Mutating a minibinder against a Denitratisoma MarR family regulator

The target is a MarR family transcriptional regulator from Denitratisoma. Its sequence is: MLFANLKRIREFERKNLPFMTSLEDREILLTIGYAQEQGHPVCFKNLTLSMDNLKRFGLGSAATIRRRVMRLIARGALEKYPADHDGRIVYLVLSEKSQRLFARYSGVMTSLYWR

The starting design is a helical minibinder of 82 residues: MSKKFVLAAMEDSLEELEKFVKENPDNKEAAMVTKIYKDLIEEYRNDKISSKELIKILEDLAEKYPPFAIPFNYVISKLKQQ

Structure prediction before any mutation:
Amino acid sequence: MLFANLKRIREFERKNLPFMTSLEDREILLTIGYAQEQGHPVCFKNLTLSMDNLKRFGLGSAATIRRRVMRLIARGALEKYPADHDGRIVYLVLSEKSQRLFARYSGVMTSLYWR
Amino acid sequence: MSKKFVLAAMEDSLEELEKFVKENPDNKEAAMVTKIYKDLIEEYRNDKISSKELIKILEDLAEKYPPFAIPFNYVISKLKQQ
């Protein structure tokens, strides 16, 4: 059942989460989503400091990670969000589109537990 | 997160849950909890329950029915970000 469920999860991601096609983009999206969920969204100017695990796993240089983030923003997966208290601080968050897709994904996860 | 967004996210997870229930009509527990979730969405939409009340109900349901914890905790996190 484990590998059948993993295959089903990857099939759902491929069909419904087009931003998840590469492992690097997947890790970026998950890292940003987790930080946002914890109430400590990633600061755009300090992107590589917030994504230390990506560098440790060999997912690229700071410049490469920044280019992938800019592409994810251009594709509508991520958004820049200015801080309310200081306009010089810009956060990186999941777009509403992405957050809706992850809501759907959470429902799929329930169905996998009962198969 | 706005109320409108939270409702939309709840409806997204509900759609997938309803697909599962249709594919597995003998799973009475899944049908029951999914129906409760659908009714909660309407109660929240119509201001019959507050966001704080909804959080408490979803936490209780996630504890009682662990397969639902993932979508319910996702919604809870969005409610707490309002």

The site lies mainly along the target's helical stretch from E96 to W114, with F12, Q36 and E37 nearby. None of these binders has been made or tested, so all structures and binding effects are predictions. Each step mutates the best design so far, called the reference.

Step 1 is I70A in binder helix 4, where the isoleucine rests against target S106 and M109. With this mutation included, the binder is predicted to outbind the starting design. Alanine keeps both contacts, while binder P71 shifts from target T110 to G107 and binder E15 loses its salt bridge to target R104. A smaller side chain may let the helix settle more comfortably. I70A enters the reference.

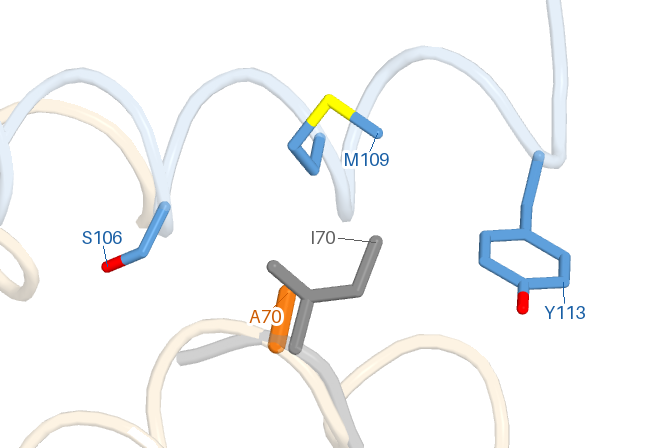
I70A beside target S106, M109 and Y113, with the old side chain gray, the new one orange and target residues blue. Here and below, any dashes link polar atoms that lie close in one sampled model; a bond that most other predictions lack is treated as absent in the text.

Step 2, N27L, changes a binder loop residue that touches target W114. At first pass, the mutation seems neutral for predicted binding. Leucine meets the same tryptophan, so extra hydrophobicity apparently adds little here. The reference keeps N27.

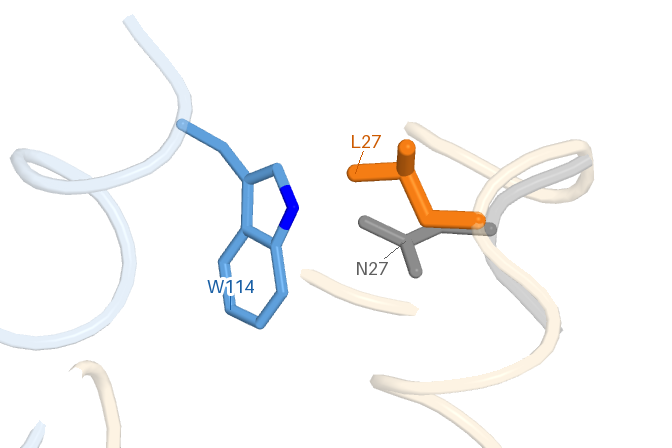
N27L beside target W114.

Step 3 combines S13Q and A70V. Binder S13, in helix 1, only grazes target A103, R104, S106 and G107, while A70 sits against target S106 and M109. The variant's predicted engagement with the target remains steady. Q13 reaches target A103 and hydrogen-bonds to S106, V70 keeps the alanine's partners, and binder D12 and E15 gain salt bridges to target R104. Some packing is lost at binder D12 and L17, so gains and losses may cancel. Neither mutation is kept.

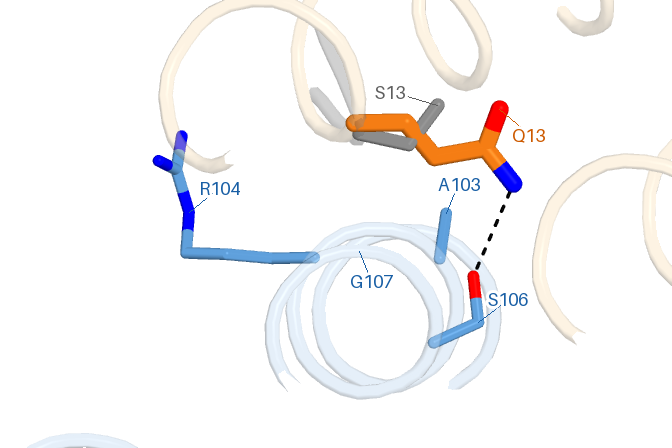
S13Q with target A103, R104, S106 and G107.

Step 4 makes E16Q and L17I in helix 1. Binder E16 lies along target R104, G107 and V108 and forms a salt bridge with the arginine, while L17 touches target G107 and T110. With this pair, computed binding comes out far weaker than for the reference. Q16 retains only packing against R104, and I17 has no stable contact. The middle of the helix seems to lose its close fit, although the cost cannot be assigned to either mutation alone. Both are dropped.

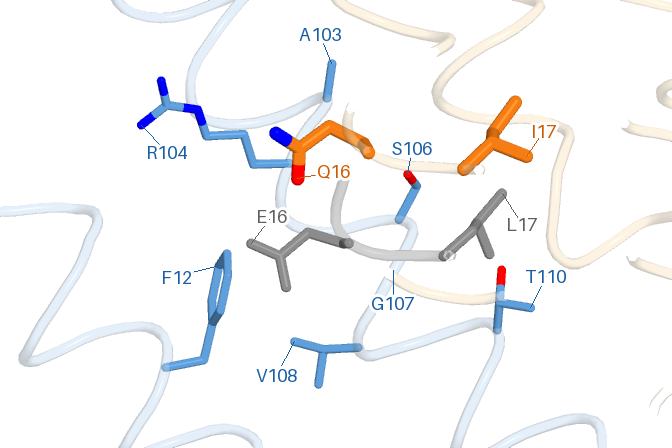
E16Q and L17I with target residues including R104, G107, V108 and T110.

Step 5 is Y74I in helix 4. The binder's tyrosine lies against target F102 and A103 and hydrogen-bonds to the backbone of Q99. As long as it carries Y74I, the binder is expected to fall far short of the reference. Isoleucine touches target A103 and S106 but loses F102 and the hydrogen bond. A short, branched side chain probably cannot replace the reach of the ring and its hydroxyl. Y74 stays.

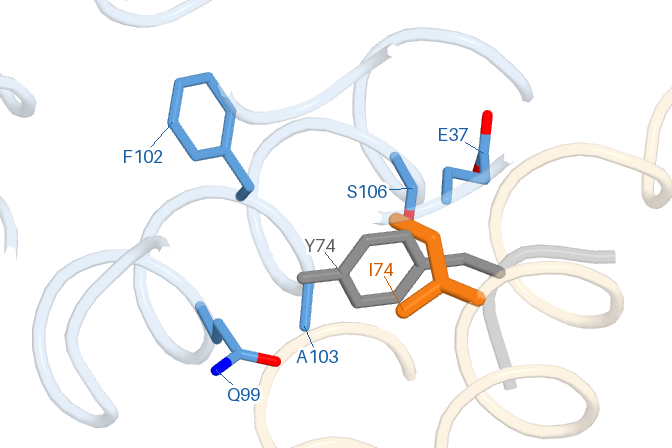
Y74I with target E37, Q99, F102, A103 and S106.

Step 6 pairs A8K in helix 1 with S77N in helix 4. Binder A8 touches target R100, and S77 just brushes target E37. The pair seems to leave predicted binding where it was. K8 still meets R100 but brings a positive charge close to it. N77 hydrogen-bonds to the backbone of target E37, and binder Q81 to that of target Q36. Repulsion may offset the new bonds, or both effects may be small. The reference is unchanged.

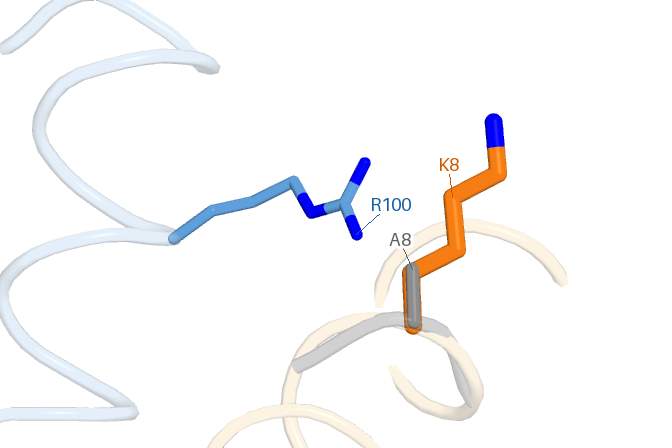
A8K beside target R100.

Step 7 makes L17K and A70I, restoring the original isoleucine. Binder L17 covers target G107 and T110, and A70 faces target S106 and M109. This variant's predicted engagement fades sharply. It cannot be placed reliably on the target, so its contacts are unknown. Isoleucine was already less favorable in step 1, and burying a lysine's charge plausibly adds to the cost. Neither mutation goes forward.

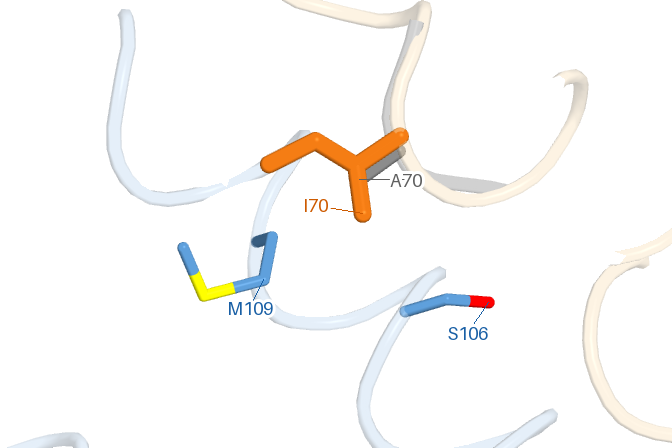
A70I laid onto the reference pose, with target S106 and M109.

Step 8 is A9I in helix 1, where the alanine scarcely reaches target A103. With A9I, modelled binding comes out about equal to the reference. Isoleucine extends to target Q99, R100 and A103, while binder P71 loses target G107. There appears to be room for a larger side chain, though filling it this way brings no clear gain. The mutation is set aside.

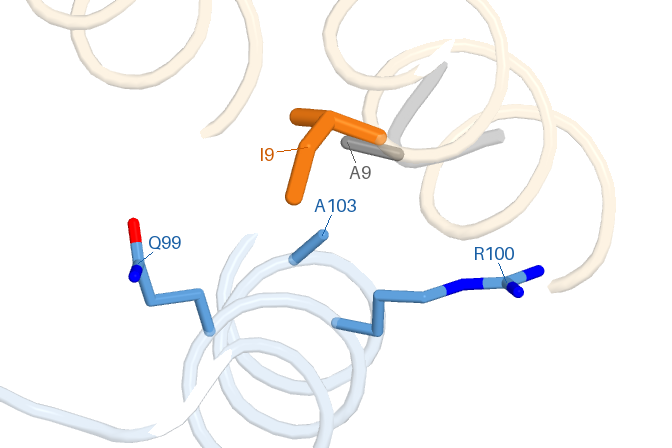
A9I with target Q99, R100 and A103.

Step 9 combines D12W in helix 1 with A30I in helix 2. Binder D12 lies against target R100 and R104, forming a salt bridge with R100, and A30 touches target W114. With both included, the binder is predicted to underperform the reference by a wide margin. No dependable bound arrangement emerges. Removing an acid beside the arginines could be responsible, as could crowding from either larger side chain. Both mutations are discarded.

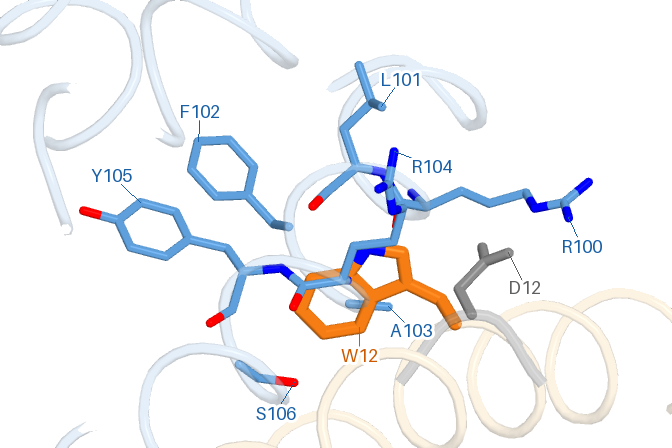
D12W laid onto the reference pose, with target R100 through S106.

Step 10 makes P67W and A70N in helix 4. Binder P67 sits against target Y113 and W114 and makes a backbone hydrogen bond to T110, while A70 contacts target S106 and M109. The pair seems to hurt predicted binding badly. W67 keeps only W114, N70 retains the alanine's partners, and binder A30 loses target W114. The bulky tryptophan may unseat this end of the interface, though a larger, polar residue at position 70 could contribute. The reference stands.

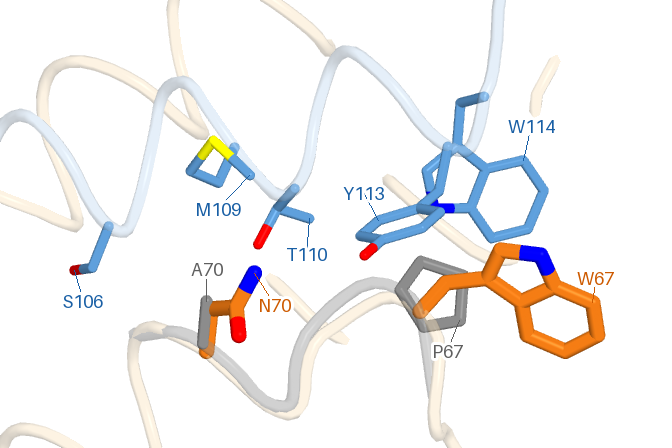
P67W and A70N with target S106, M109, T110, Y113 and W114.

Step 11 brings A9L and F20M into helix 1. Binder A9 has only a glancing contact with target A103, and F20 rests on target S111, W114 and R115. The variant's engagement is predicted to strengthen. L9 fits against target Q99, R100 and A103, while M20 keeps S111 and W114 and trades R115 for T110. Binder Q81 also gains a hydrogen bond to the backbone of target Q36. Since A9I reached the same residues without benefit, the flexible methionine may matter, but leucine also suits a helix better than isoleucine, and neither mutation is tried alone. Both join I70A in the reference.

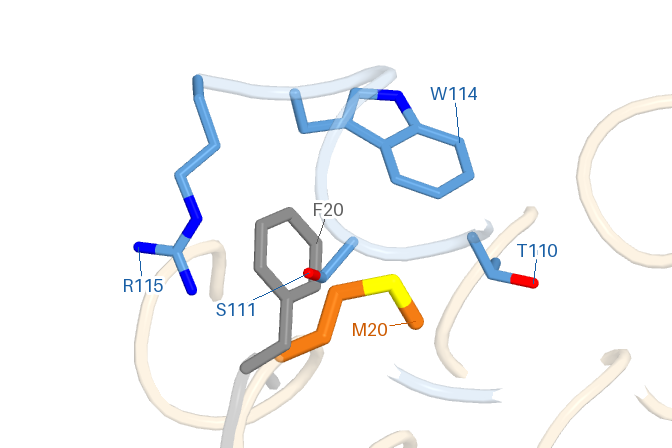
F20M with target T110, S111, W114 and R115.

Step 12 makes K48E in a binder loop and K56S in helix 3. Neither lysine has a lasting contact with the target. With these mutations, predicted binding comes out level with the reference. The replacements also stay clear of the target, which probably explains why the charge change matters so little. Neither is retained.

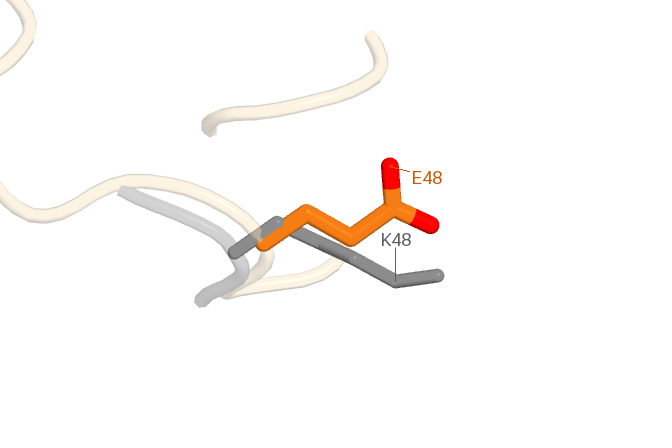
K48E, with no target residue near enough to draw.

Step 13 is P67L, replacing the binder proline that meets target T110, Y113 and W114. As long as P67L is present, the binder is expected to underperform the reference. Leucine keeps the aromatic neighbors and the backbone hydrogen bond, so the contacts do not explain the loss. Proline's rigid ring may help shape this part of helix 4, which would also fit step 10. P67 stays.

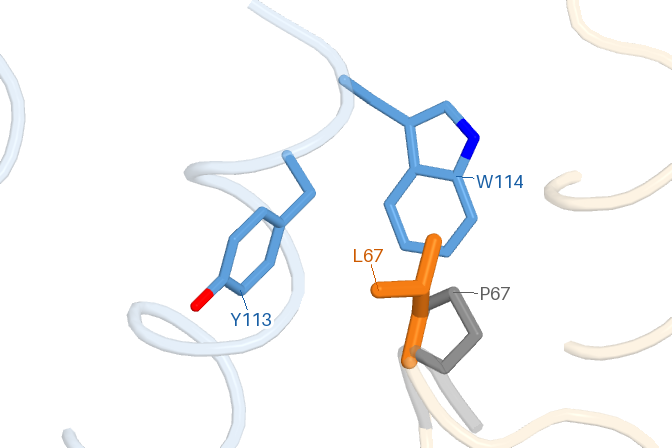
P67L beside target Y113 and W114.

Step 14 is E16V, at the binder glutamate that pairs with target R104 and lies over G107 and V108. The mutation looks neutral in the prediction. Valine gives up the salt bridge but preserves the packing, and binder D12 and E15 form their own bridges to R104. Taken with step 4, this suggests that covering G107 and V108 matters more than charge at position 16, at least when nearby acids can compensate. The reference keeps E16.

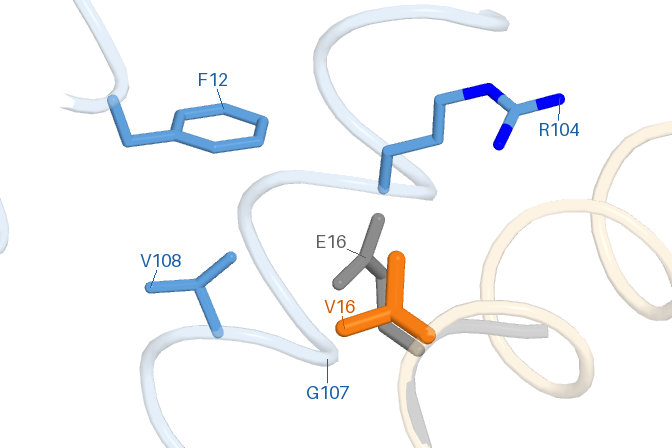
E16V with target F12, R104, G107 and V108.

Step 15, K80R, changes a helix 4 lysine that makes no consistent target contact. The variant's modelled engagement holds steady. Arginine finds no partner on the target either, and keeping the same charge presumably disturbs little. It is not adopted.

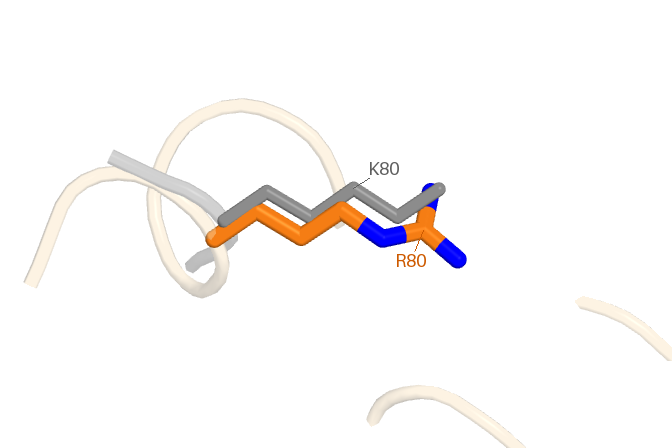
K80R, with no target residue close enough to show.

Step 16 combines D39N in helix 2 with S50T in a loop, both binder positions off the contact surface. With the pair, computed binding is about the same as for the reference. Neither new residue engages the target, the likely reason these mild substitutions have little effect. Both are left out.

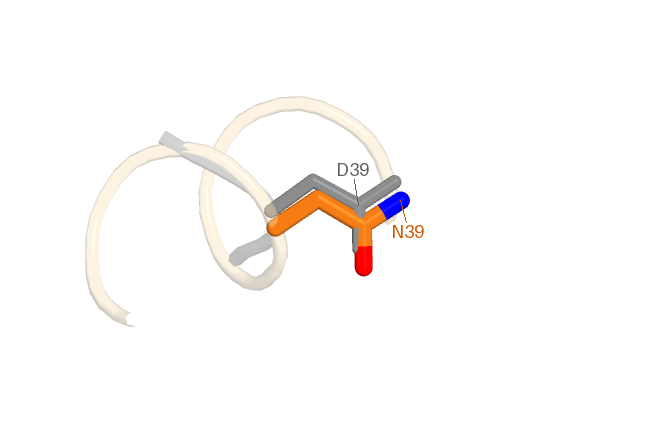
D39N, with no target residue in drawing range.

Step 17 is D12K, reversing the charge of the binder aspartate that bridges to target R100 and touches R104. With D12K included, the binder is predicted to trail far behind the reference. The variant has no reliable placement on the target. Swapping a salt bridge for repulsion from the arginines is the likely cause, and it suggests that losing D12 also contributed in step 9. The aspartate stays.

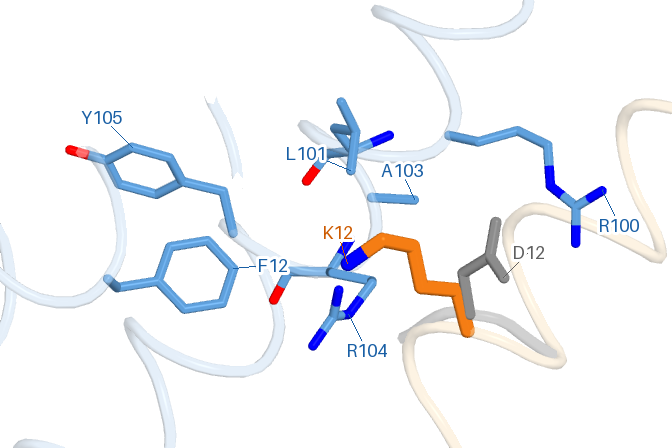
D12K laid onto the reference pose, with target residues including R100, A103 and R104.

Step 18 makes A8L and Y44F. Binder A8 now only skims target R100, and Y44 in helix 2 has no regular target contact. The pair seems to make little difference to predicted binding. L8 leans on R100, while F44 remains off the interface. With binder F5, L9 and D12 already around that arginine, more packing may be redundant. Neither mutation is kept.

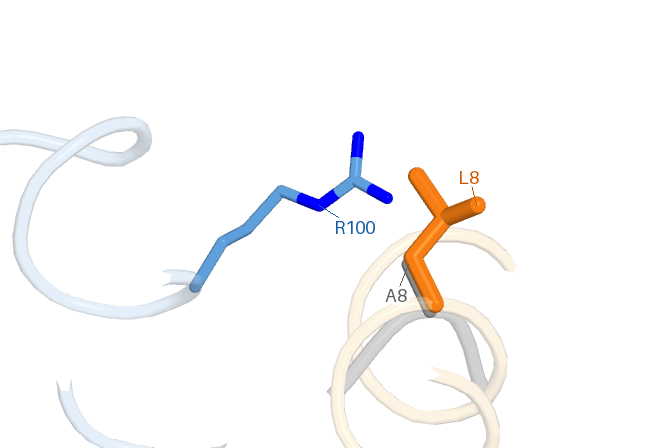
A8L beside target R100.

Step 19 is K78L in helix 4, where the lysine hydrogen-bonds to target Q99. The variant's engagement is predicted to weaken. Leucine hardly reaches Q99, and binder Y74 loses its hydrogen bond to that residue's backbone as well. The lysine may therefore both hold Q99 and help position the tyrosine. K78 stays.

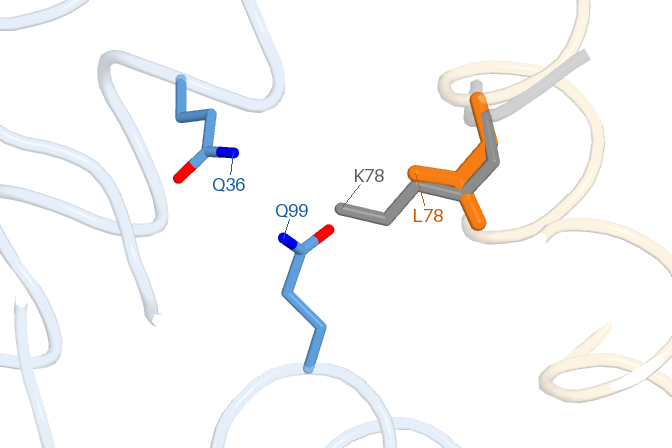
K78L with target Q36 and Q99.

The best design overall is the reference from step 11, carrying A9L, F20M and I70A. It is predicted to bind far better than the starting design, and its interface is modelled with confidence. Its sequence is: MSKKFVLALMEDSLEELEKMVKENPDNKEAAMVTKIYKDLIEEYRNDKISSKELIKILEDLAEKYPPFAAPFNYVISKLKQQ

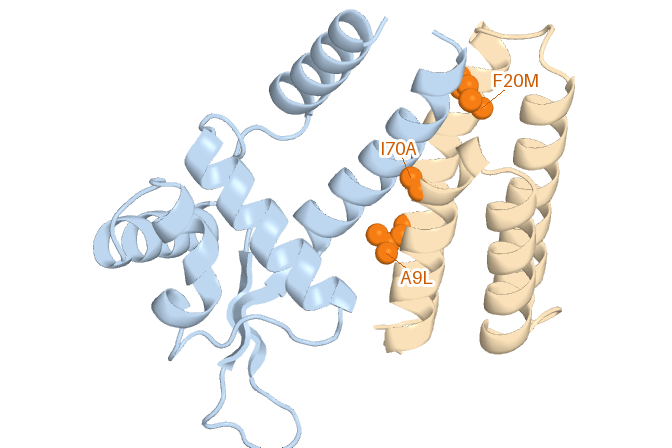
The final complex, with the target pale blue, the binder pale orange and the side chains changed by A9L, F20M and I70A as orange spheres.

The predictions favor a binder that lays helices 1 and 4 along the target's helical site. On helix 1, they favor an acid at position 12, beside target R100 and R104. Binder F5 and L9 supply nonpolar packing around target Q99 and R100, and L17 and M20 do so around target T110, with M20 extending to W114. The benefit of L9 and M20 is seen only as a pair. Binder position 16 accepts glutamate or valine, both of which cover target G107 and V108.

On helix 4, the predictions favor proline at 67 against target Y113 and W114, and a small alanine at 70 against target S106 and M109. They also favor tyrosine at 74 and lysine at 78, which both hydrogen-bond to target Q99. The changes to avoid are a positive charge at binder position 12, aliphatic replacements for Y74 or K78, and loss of P67. Replacing L17 also looks risky, though it is only changed alongside other mutations. Extra bulk at binder position 8, leucine at 27 and substitutions away from the interface bring no clear predicted gain.